# Minibinder edits against a cupin domain-containing protein

Target, a cupin domain-containing protein: MTMKPTIIRSTKATESFIKDKKVRDILKTKDWPFGLALVKKTTNDIRAGYDKESDVVYYVLKGKSTCTLNGKKYKVKQGDFIVSPKGTVYKNLKGTTLLAISYPVYDREKRVYVE

Starting minibinder, 83 residues: MEKEKSKRKTLGVFIQISANLKGFSLSDMLEMMKQLDKQVKEFERENKVDDDDAEIDLDRVQLSYDKKKDVLVMELTLLKVKK

Modelled complex:
Amino acid sequence: MTMKPTIIRSTKATESFIKDKKVRDILKTKDWPFGLALVKKTTNDIRAGYDKESDVVYYVLKGKSTCTLNGKKYKVKQGDFIVSPKGTVYKNLKGTTLLAISYPVYDREKRVYVE
Amino acid sequence: MEKEKSKRKTLGVFIQISANLKGFSLSDMLEMMKQLDKQVKEFERENKVDDDDAEIDLDRVQLSYDKKKDVLVMELTLLKVKK
Repeated sequence: MTMKPTIIRSTKATESFIKDKKVRDILKTKDWPFGLALVKKTTNDIRAGYDKESDVVYYVLKGKSTCTLNGKKYKVKQGDFIVSPKGTVYKNLKGTTLLAISYPVYDREKRVYVE
Repeated sequence: MEKEKSKRKTLGVFIQISANLKGFSLSDMLEMMKQLDKQVKEFERENKVDDDDAEIDLDRVQLSYDKKKDVLVMELTLLKVKK
């Protein structure tokens, strides 16, 4: 539980290209209890899924889209929060850039896709 | 303050996220996001830029921890989109 002064530059952050999104893992280290990522949703070709162990909150920094939480549809726009506790079946369509905070730190290997 | 380097104008957004590790919860995350929302909206208003006129530069994100204030500070860069 020790936080140390640091600067993390996005160009050194892990970048992932998944079919439906571009992800920058800004904070993903065992020195911190939570993770931070920027997510840009780029296509509607997406599968719903849930996280087995992490609660995730998304803040819509830019854009608008439709998301689903446990099958229910919601329109989201800049300034909205998407609250996805562990076990929540989540899908978000194209159109947004999101800041994601996870607790504990998000682990892609613990996400389960349903469909 | 704007910095002109290319066809797009660089804007800065400073977001403070409090890093309280004891009892960290979903409500703590929501509060941090509410503070983020307020700062982003104020920055856009002050710079007369709406959601359609700017994008987030994923290559220019800085994260630092201010030990004296016990806050995590994230700096996002907004780029003015030329249409």

The site is a largely hydrophobic surface built from the target's strands. The binder's first helix lays M29, L30, M32, M33 and L36 across a patch that includes target V57, Y59, F81, L99 and I101. Its second strand pairs with a target strand, with backbone hydrogen bonds from binder V61 to target S10 and from binder L63 to target I8. Binder F24 and L72 meet the target loop containing W32 and F34.

All structures and binding outcomes here come from computational prediction, and none is measured. Each design is made from the best one so far, called the parent, and compared with it.

## Design 1: M33W and Y65I

Once M33W and Y65I are in the sequence, affinity is predicted to stay about the same. In the binder helix, W33 keeps the methionine's partners, adds target L36, Y58 and A100, and hydrogen bonds to the backbone of target V57. On the second strand, I65 meets target M3 and W32 as the tyrosine does. The larger footprint brings no net benefit in this pair, and neither edit is kept.

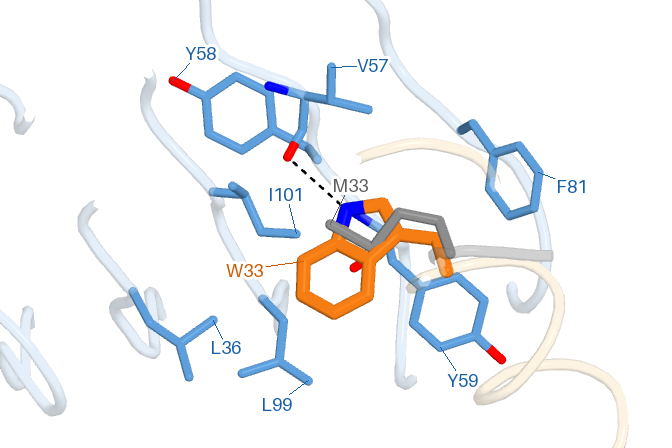
M33W among target L36, V57, Y59, F81 and I101, with the old side chain in gray, the new one in orange and target residues in blue. Dashes in these pictures mark polar contacts in a single prediction; the discussion ignores those that don't recur across predictions.

## Design 2: L58Y

Versus the parent, the L58Y variant is predicted to be an equally good binder. This second-strand position keeps target L38, exchanges target K22 for R24 and T97, and gains a backbone hydrogen bond to target S10. The gains and losses may simply offset each other. The parent stays as it is.

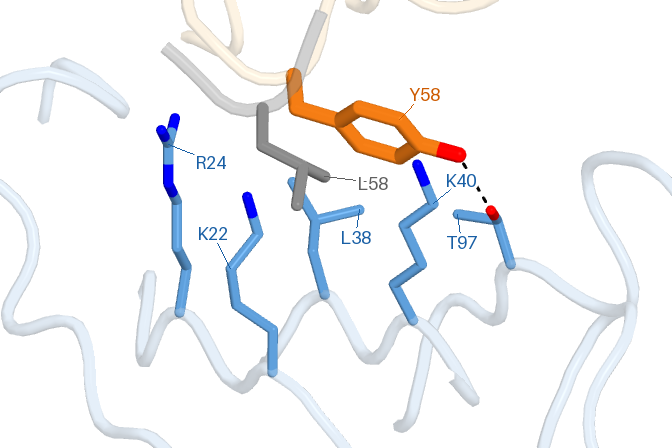
L58Y beside target K22, R24, L38 and T97.

## Design 3: L36M

The computed verdict on L36M is neutral for binding. Leucine and methionine both reach from the binder helix to target Y59, L61 and L99, which suggests that either medium-sized hydrophobic side chain serves here. Leucine is retained.

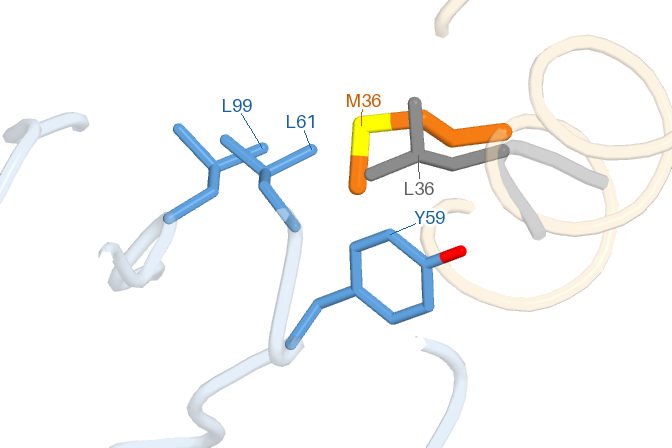
Binder edit L36M with target Y59, L61 and L99.

## Design 4: D57E

In the prediction, the D57E variant looks like a far better binder than the parent. Neither acidic side chain holds a lasting contact with the target, but the binder settles into a different position. Its second strand changes register, so that binder D59, V61 and L63 now pair with the backbones of target S10, I8 and T6, respectively. Binder R60 comes against target I7 and near R9, while binder E44 loses its salt bridge to target K62.

The new arrangement plausibly accounts for the gain, although the contacts do not explain why an extra methylene group brings it about. This design becomes the parent.

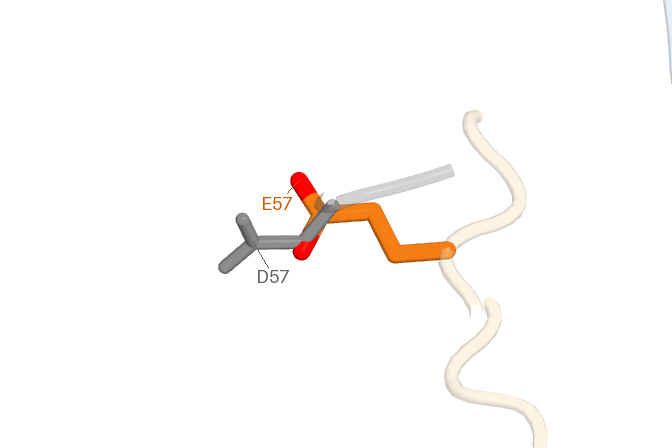
D57E, with no target residue near enough to be drawn.

## Design 5: E44N, D59A, R60K and L63I

Predicted affinity after E44N, D59A, R60K and L63I is essentially unchanged. Binder A59 and I63 preserve the backbone pairing, and I63 still lies against target L27 and W32. Binder K60 leaves a positive charge near target R9, and helix position 44 only grazes target Q78 in either form. The main interactions survive, which may be why the set is tolerated. None of it is carried forward.

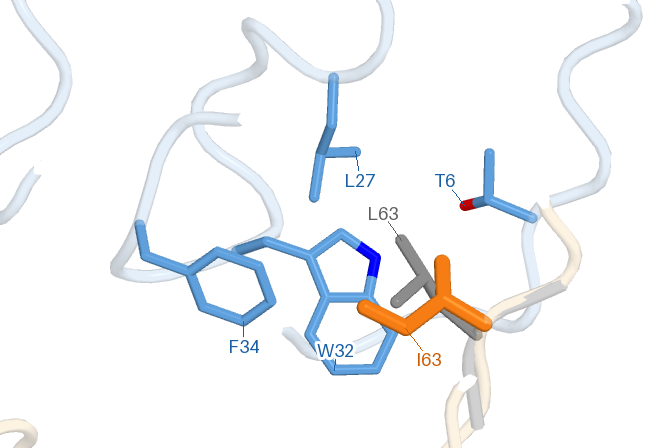
L63I with target T6, L27, W32 and F34.

## Design 6: L30Y and K41E

With L30Y and K41E in the helix, affinity is expected to be lower. Binder Y30 keeps target V83 but exchanges V57 for F81, while binder position 41 remains at the fringe near target G79. The aromatic ring may fit this patch less well than leucine, but its effect cannot be separated from the charge reversal. Both edits are dropped.

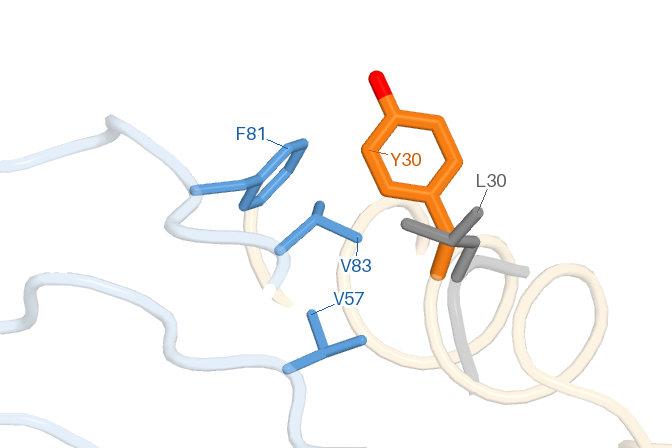
L30Y with target V57, F81 and V83.

## Design 7: L63Y

Compared with the parent, L63Y is modelled as the weaker binder. The tyrosine reaches target M3 and I8 and stays against W32, but loses target L27 and the backbone hydrogen bond to target T6. A likely reading is that making room for the ring pulls this end of the strand out of its pairing. Leucine stays.

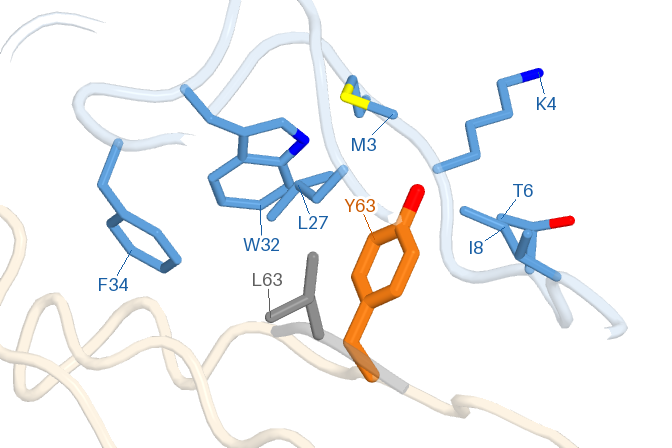
L63Y among target M3, T6, I8, L27 and W32.

## Design 8: M29W

For M29W, the predicted verdict is strongly destabilizing for binding. In the parent, this helix methionine fits among target D55, V57, I101, S102 and Y103. With tryptophan, the binder cannot be placed reliably, so there are no new contacts to interpret. The rigid indole may be too bulky for a space that suits a flexible chain. The edit is not kept.

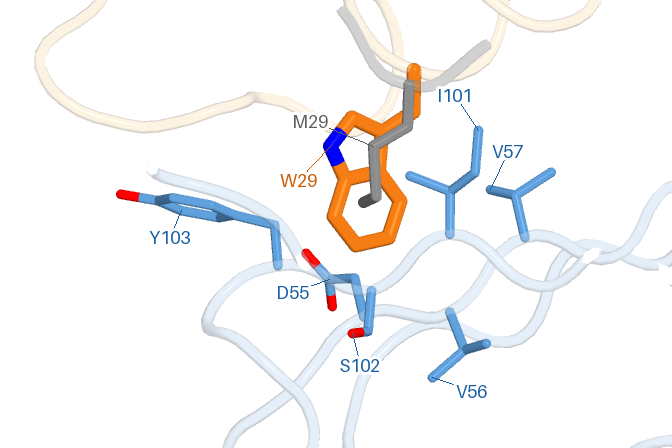
M29W with target D55, V57, I101, S102 and Y103.

## Design 9: L58S and V61L

The variant with L58S and V61L looks like a worse binder than the parent in the prediction. The binder moves on the target, and both strand positions lose target I26. Binder S58 makes a backbone hydrogen bond to target K40 in place of S10. The leucine at binder position 61 spreads over target L36, A37, L38 and L99 but no longer pairs with target I8. Disrupted strand pairing is a plausible cause, and either edit could be responsible. The parent stands.

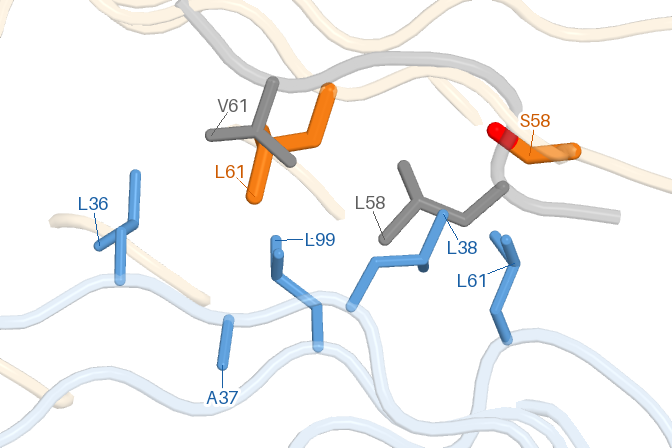
V61L and L58S, with the old binder laid onto the new pose, near target L36, A37, L38, L61 and L99.

## Design 10: L36T and E55D

Computed affinity after L36T and E55D is reduced. Binder T36 still touches target Y59 from the helix, and binder D55 still touches target K62 from the second strand. Elsewhere, binder F24 loses target P33 and binder M33 loses target Y58, though other contacts form. Threonine is smaller than leucine and less favorable in a helix, which could matter, but the contacts give no clear explanation. This pair is set aside.

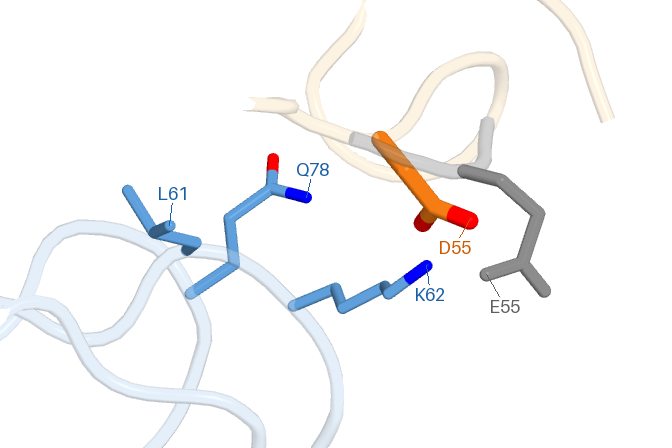
E55D, with the old binder laid onto the new pose, near target L61, K62 and Q78.

## Design 11: M33L, E55D, R60E and Y65H

Once M33L, E55D, R60E and Y65H are in place, affinity is predicted to be higher. Binder E60 forms a salt bridge with target R9, where the arginine puts like charges together. Binder L33 keeps target V57, Y59, F81 and I101 while giving up Y58 and A100. Binder H65 stays on target M3, and binder D55 only brushes target K62. Charge complementarity is an appealing explanation, but no design tests R60E alone. All four edits pass into the new parent.

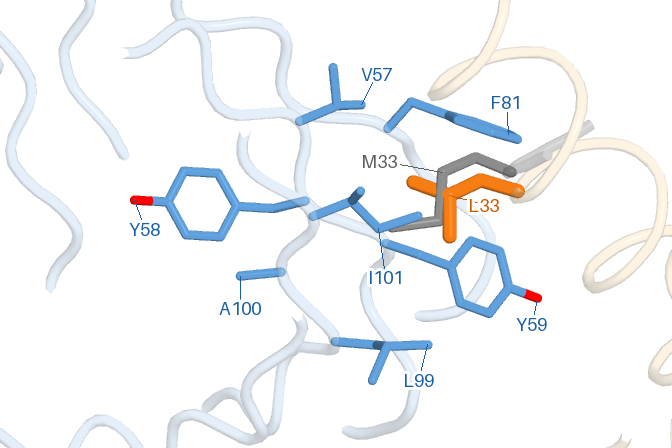
M33L among target V57, Y58, Y59, F81, A100 and I101.

## Design 12: I56T

Versus the parent, I56T is predicted to be the stronger binder. Early in the second strand, isoleucine rests against target L61 and K62. Threonine keeps target L61 and hydrogen bonds to target Q78, and the backbone of binder A54 also bonds to that glutamine. Threonine probably suits this partly polar edge because it adds a hydroxyl while keeping the branched shape that favors strands. The edit is carried forward.

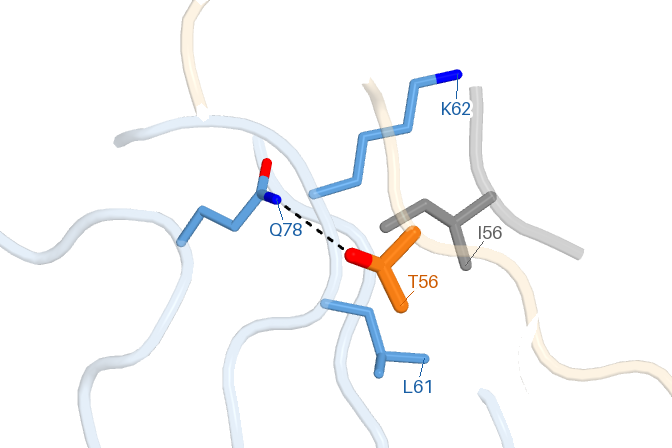
I56T with target L61, K62 and Q78.

## Design 13: M29S

The modelled verdict on M29S is destabilizing for binding. Serine still touches target V57 and I101 but loses D55, S102 and Y103. Together with the tryptophan result, this suggests that the helix position needs a side chain long enough to fill the space and slim enough to fit it. Methionine stays.

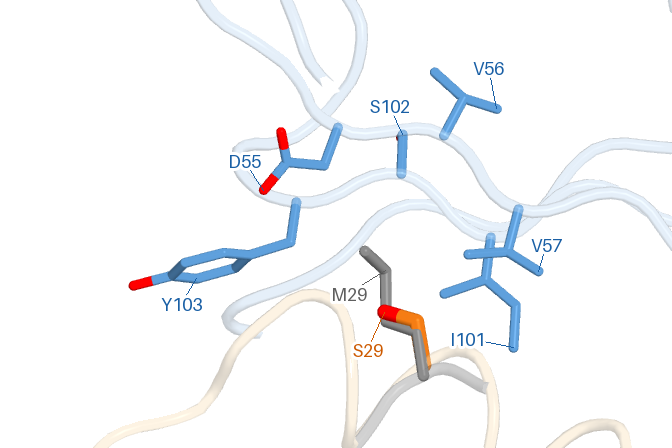
M29S with target D55, V57, I101, S102 and Y103.

## Design 14: Q62R and L72I

As modelled, the variant with Q62R and L72I looks like a better binder than the parent. On the third strand, I72 keeps target W32 and F34 and adds M3. Nearby, binder F24 gains target P33 and binder L63 gains target F34. Binder R62 retains the contact with target I7 but brings a like charge near target R9. Closer packing around the aromatic loop may outweigh that repulsion, although neither edit is tested alone. Both join the parent.

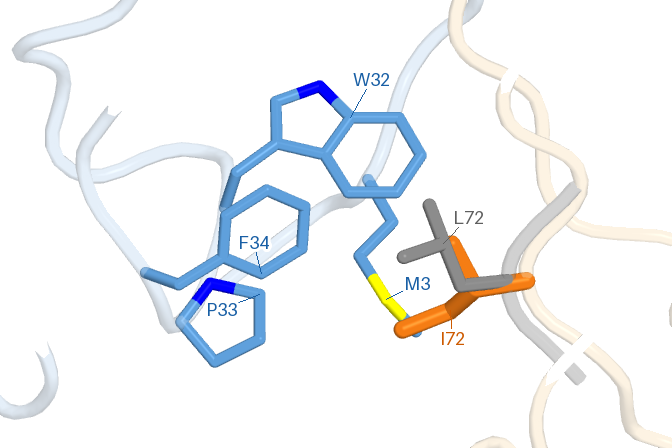
L72I with target M3, W32, P33 and F34.

## Design 15: L21N, F24L, A54P and L63E

Predicted affinity after L21N, F24L, A54P and L63E is greatly reduced. Binder E63 loses the backbone bond to target T6 and the contacts with target L27 and F34, and only skims W32. Binder L24 loses target P33, and the backbone bond at binder position 54 moves from target Q78 to K62. Binder loop position 21 has no persistent partner before or after. A carboxylate in a hydrophobic spot is a likely cost, though the other edits may contribute. All are discarded.

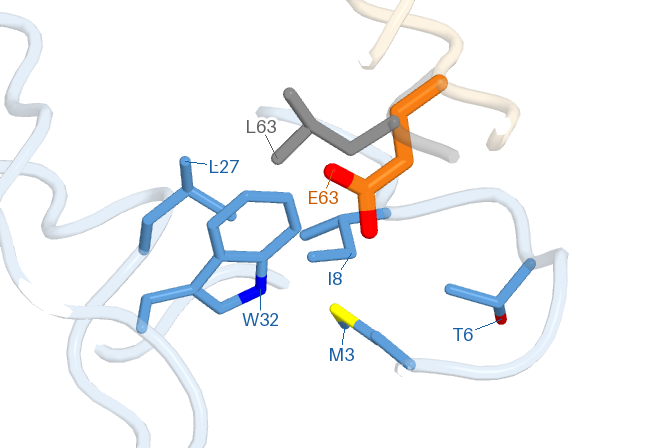
L63E, with the old binder laid onto the new pose, near target M3, T6, I8, L27 and W32.

## Design 16: L21M, L26I, T56I and R62I

With L21M, L26I, T56I and R62I in the sequence, affinity is expected to be lower. Returning binder position 56 to isoleucine removes its hydrogen bond to target Q78 and its backbone pairing with target L61. Binder D51 and A54 also let go of that glutamine. Binder I26 adds target P85, binder I62 keeps target I7 without the charge, and binder M21 stays unengaged. The lost polar contacts are a plausible cause, consistent with the result for I56T alone. The parent is retained.

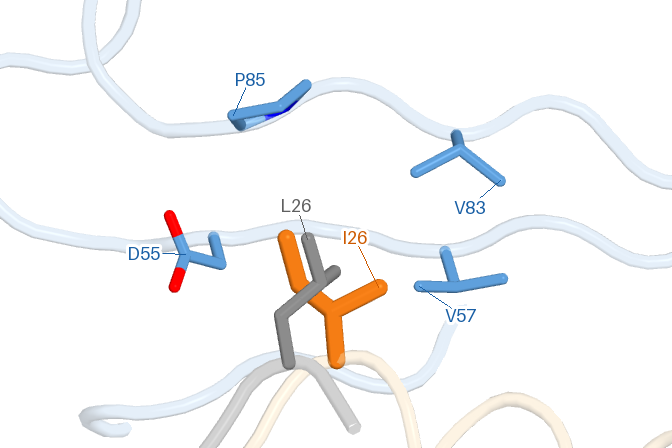
Binder edit L26I with target D55, V57, V83 and P85.

## Design 17: S18A and L58I

Against the parent, the variant with S18A and L58I is predicted to be the weaker binder. Binder I58 keeps target S10 and L38 but leaves I26 for target L61 and L99. The backbone bonds from binder A54 to target Q78 and from binder T56 to target L61 disappear. Position 18, on the binder's first strand, has no stable target partner in either form. The differently branched isoleucine may displace the second strand, though an indirect effect of S18A is possible. Neither edit is kept.

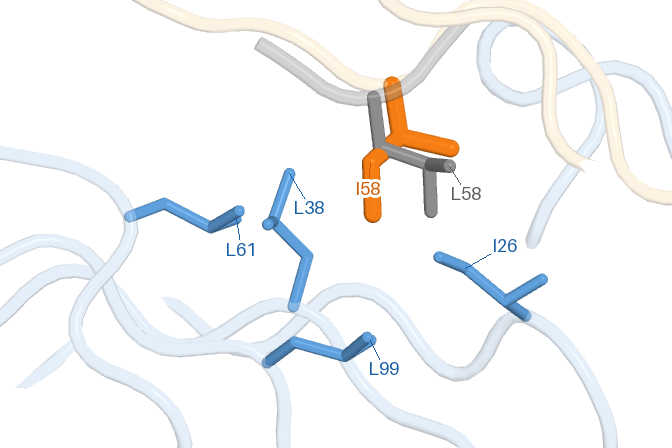
L58I with target I26, L38, L61 and L99.

## The resulting binder

The best overall is design 14, which is predicted to bind far better than the starting sequence and has a confidently modelled interface. It carries M33L, E55D, I56T, D57E, R60E, Q62R, Y65H and L72I.

Final sequence: MEKEKSKRKTLGVFIQISANLKGFSLSDMLEMLKQLDKQVKEFERENKVDDDDADTELDEVRLSHDKKKDVIVMELTLLKVKK

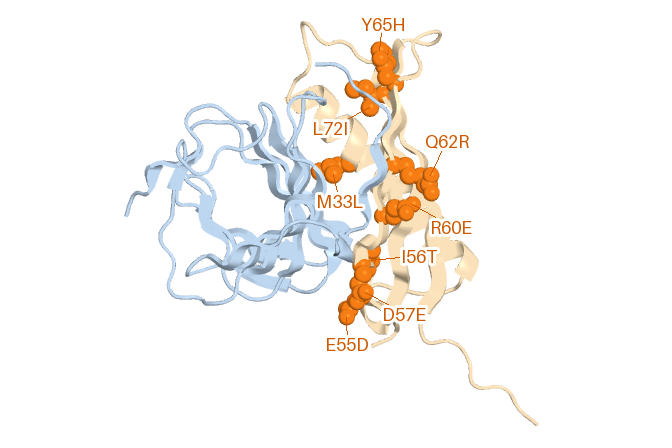
The whole final complex, with the target in pale blue, the binder in pale orange and side chains that differ from the start as orange spheres.

## What this target wants from a binder

The predictions favor a hydrophobic helix face over target V57, Y59, F81 and I101. Methionine is preferred at binder position 29, with leucines at 30, 33 and 36 serving well beside it. Binder F24 and I72 supply hydrophobic cover for the target loop from W32 to F34.

They also favor a strand whose backbone pairs with target S10, I8 and T6 through binder positions 59, 61 and 63. That register appears with glutamate at binder position 57, for reasons the contacts leave open. Aliphatic side chains suit the strand, with binder L58 and V61 against target I26 and binder L63 against target L27 and W32. At the polar edges, the predictions favor binder T56 beside target Q78 and, less certainly, binder E60 opposite target R9.

The predictions argue against a very bulky or very small residue at binder position 29, tyrosine and probably a charge at 63, and edits that break the strand's backbone pairing, even when they add side-chain contacts elsewhere.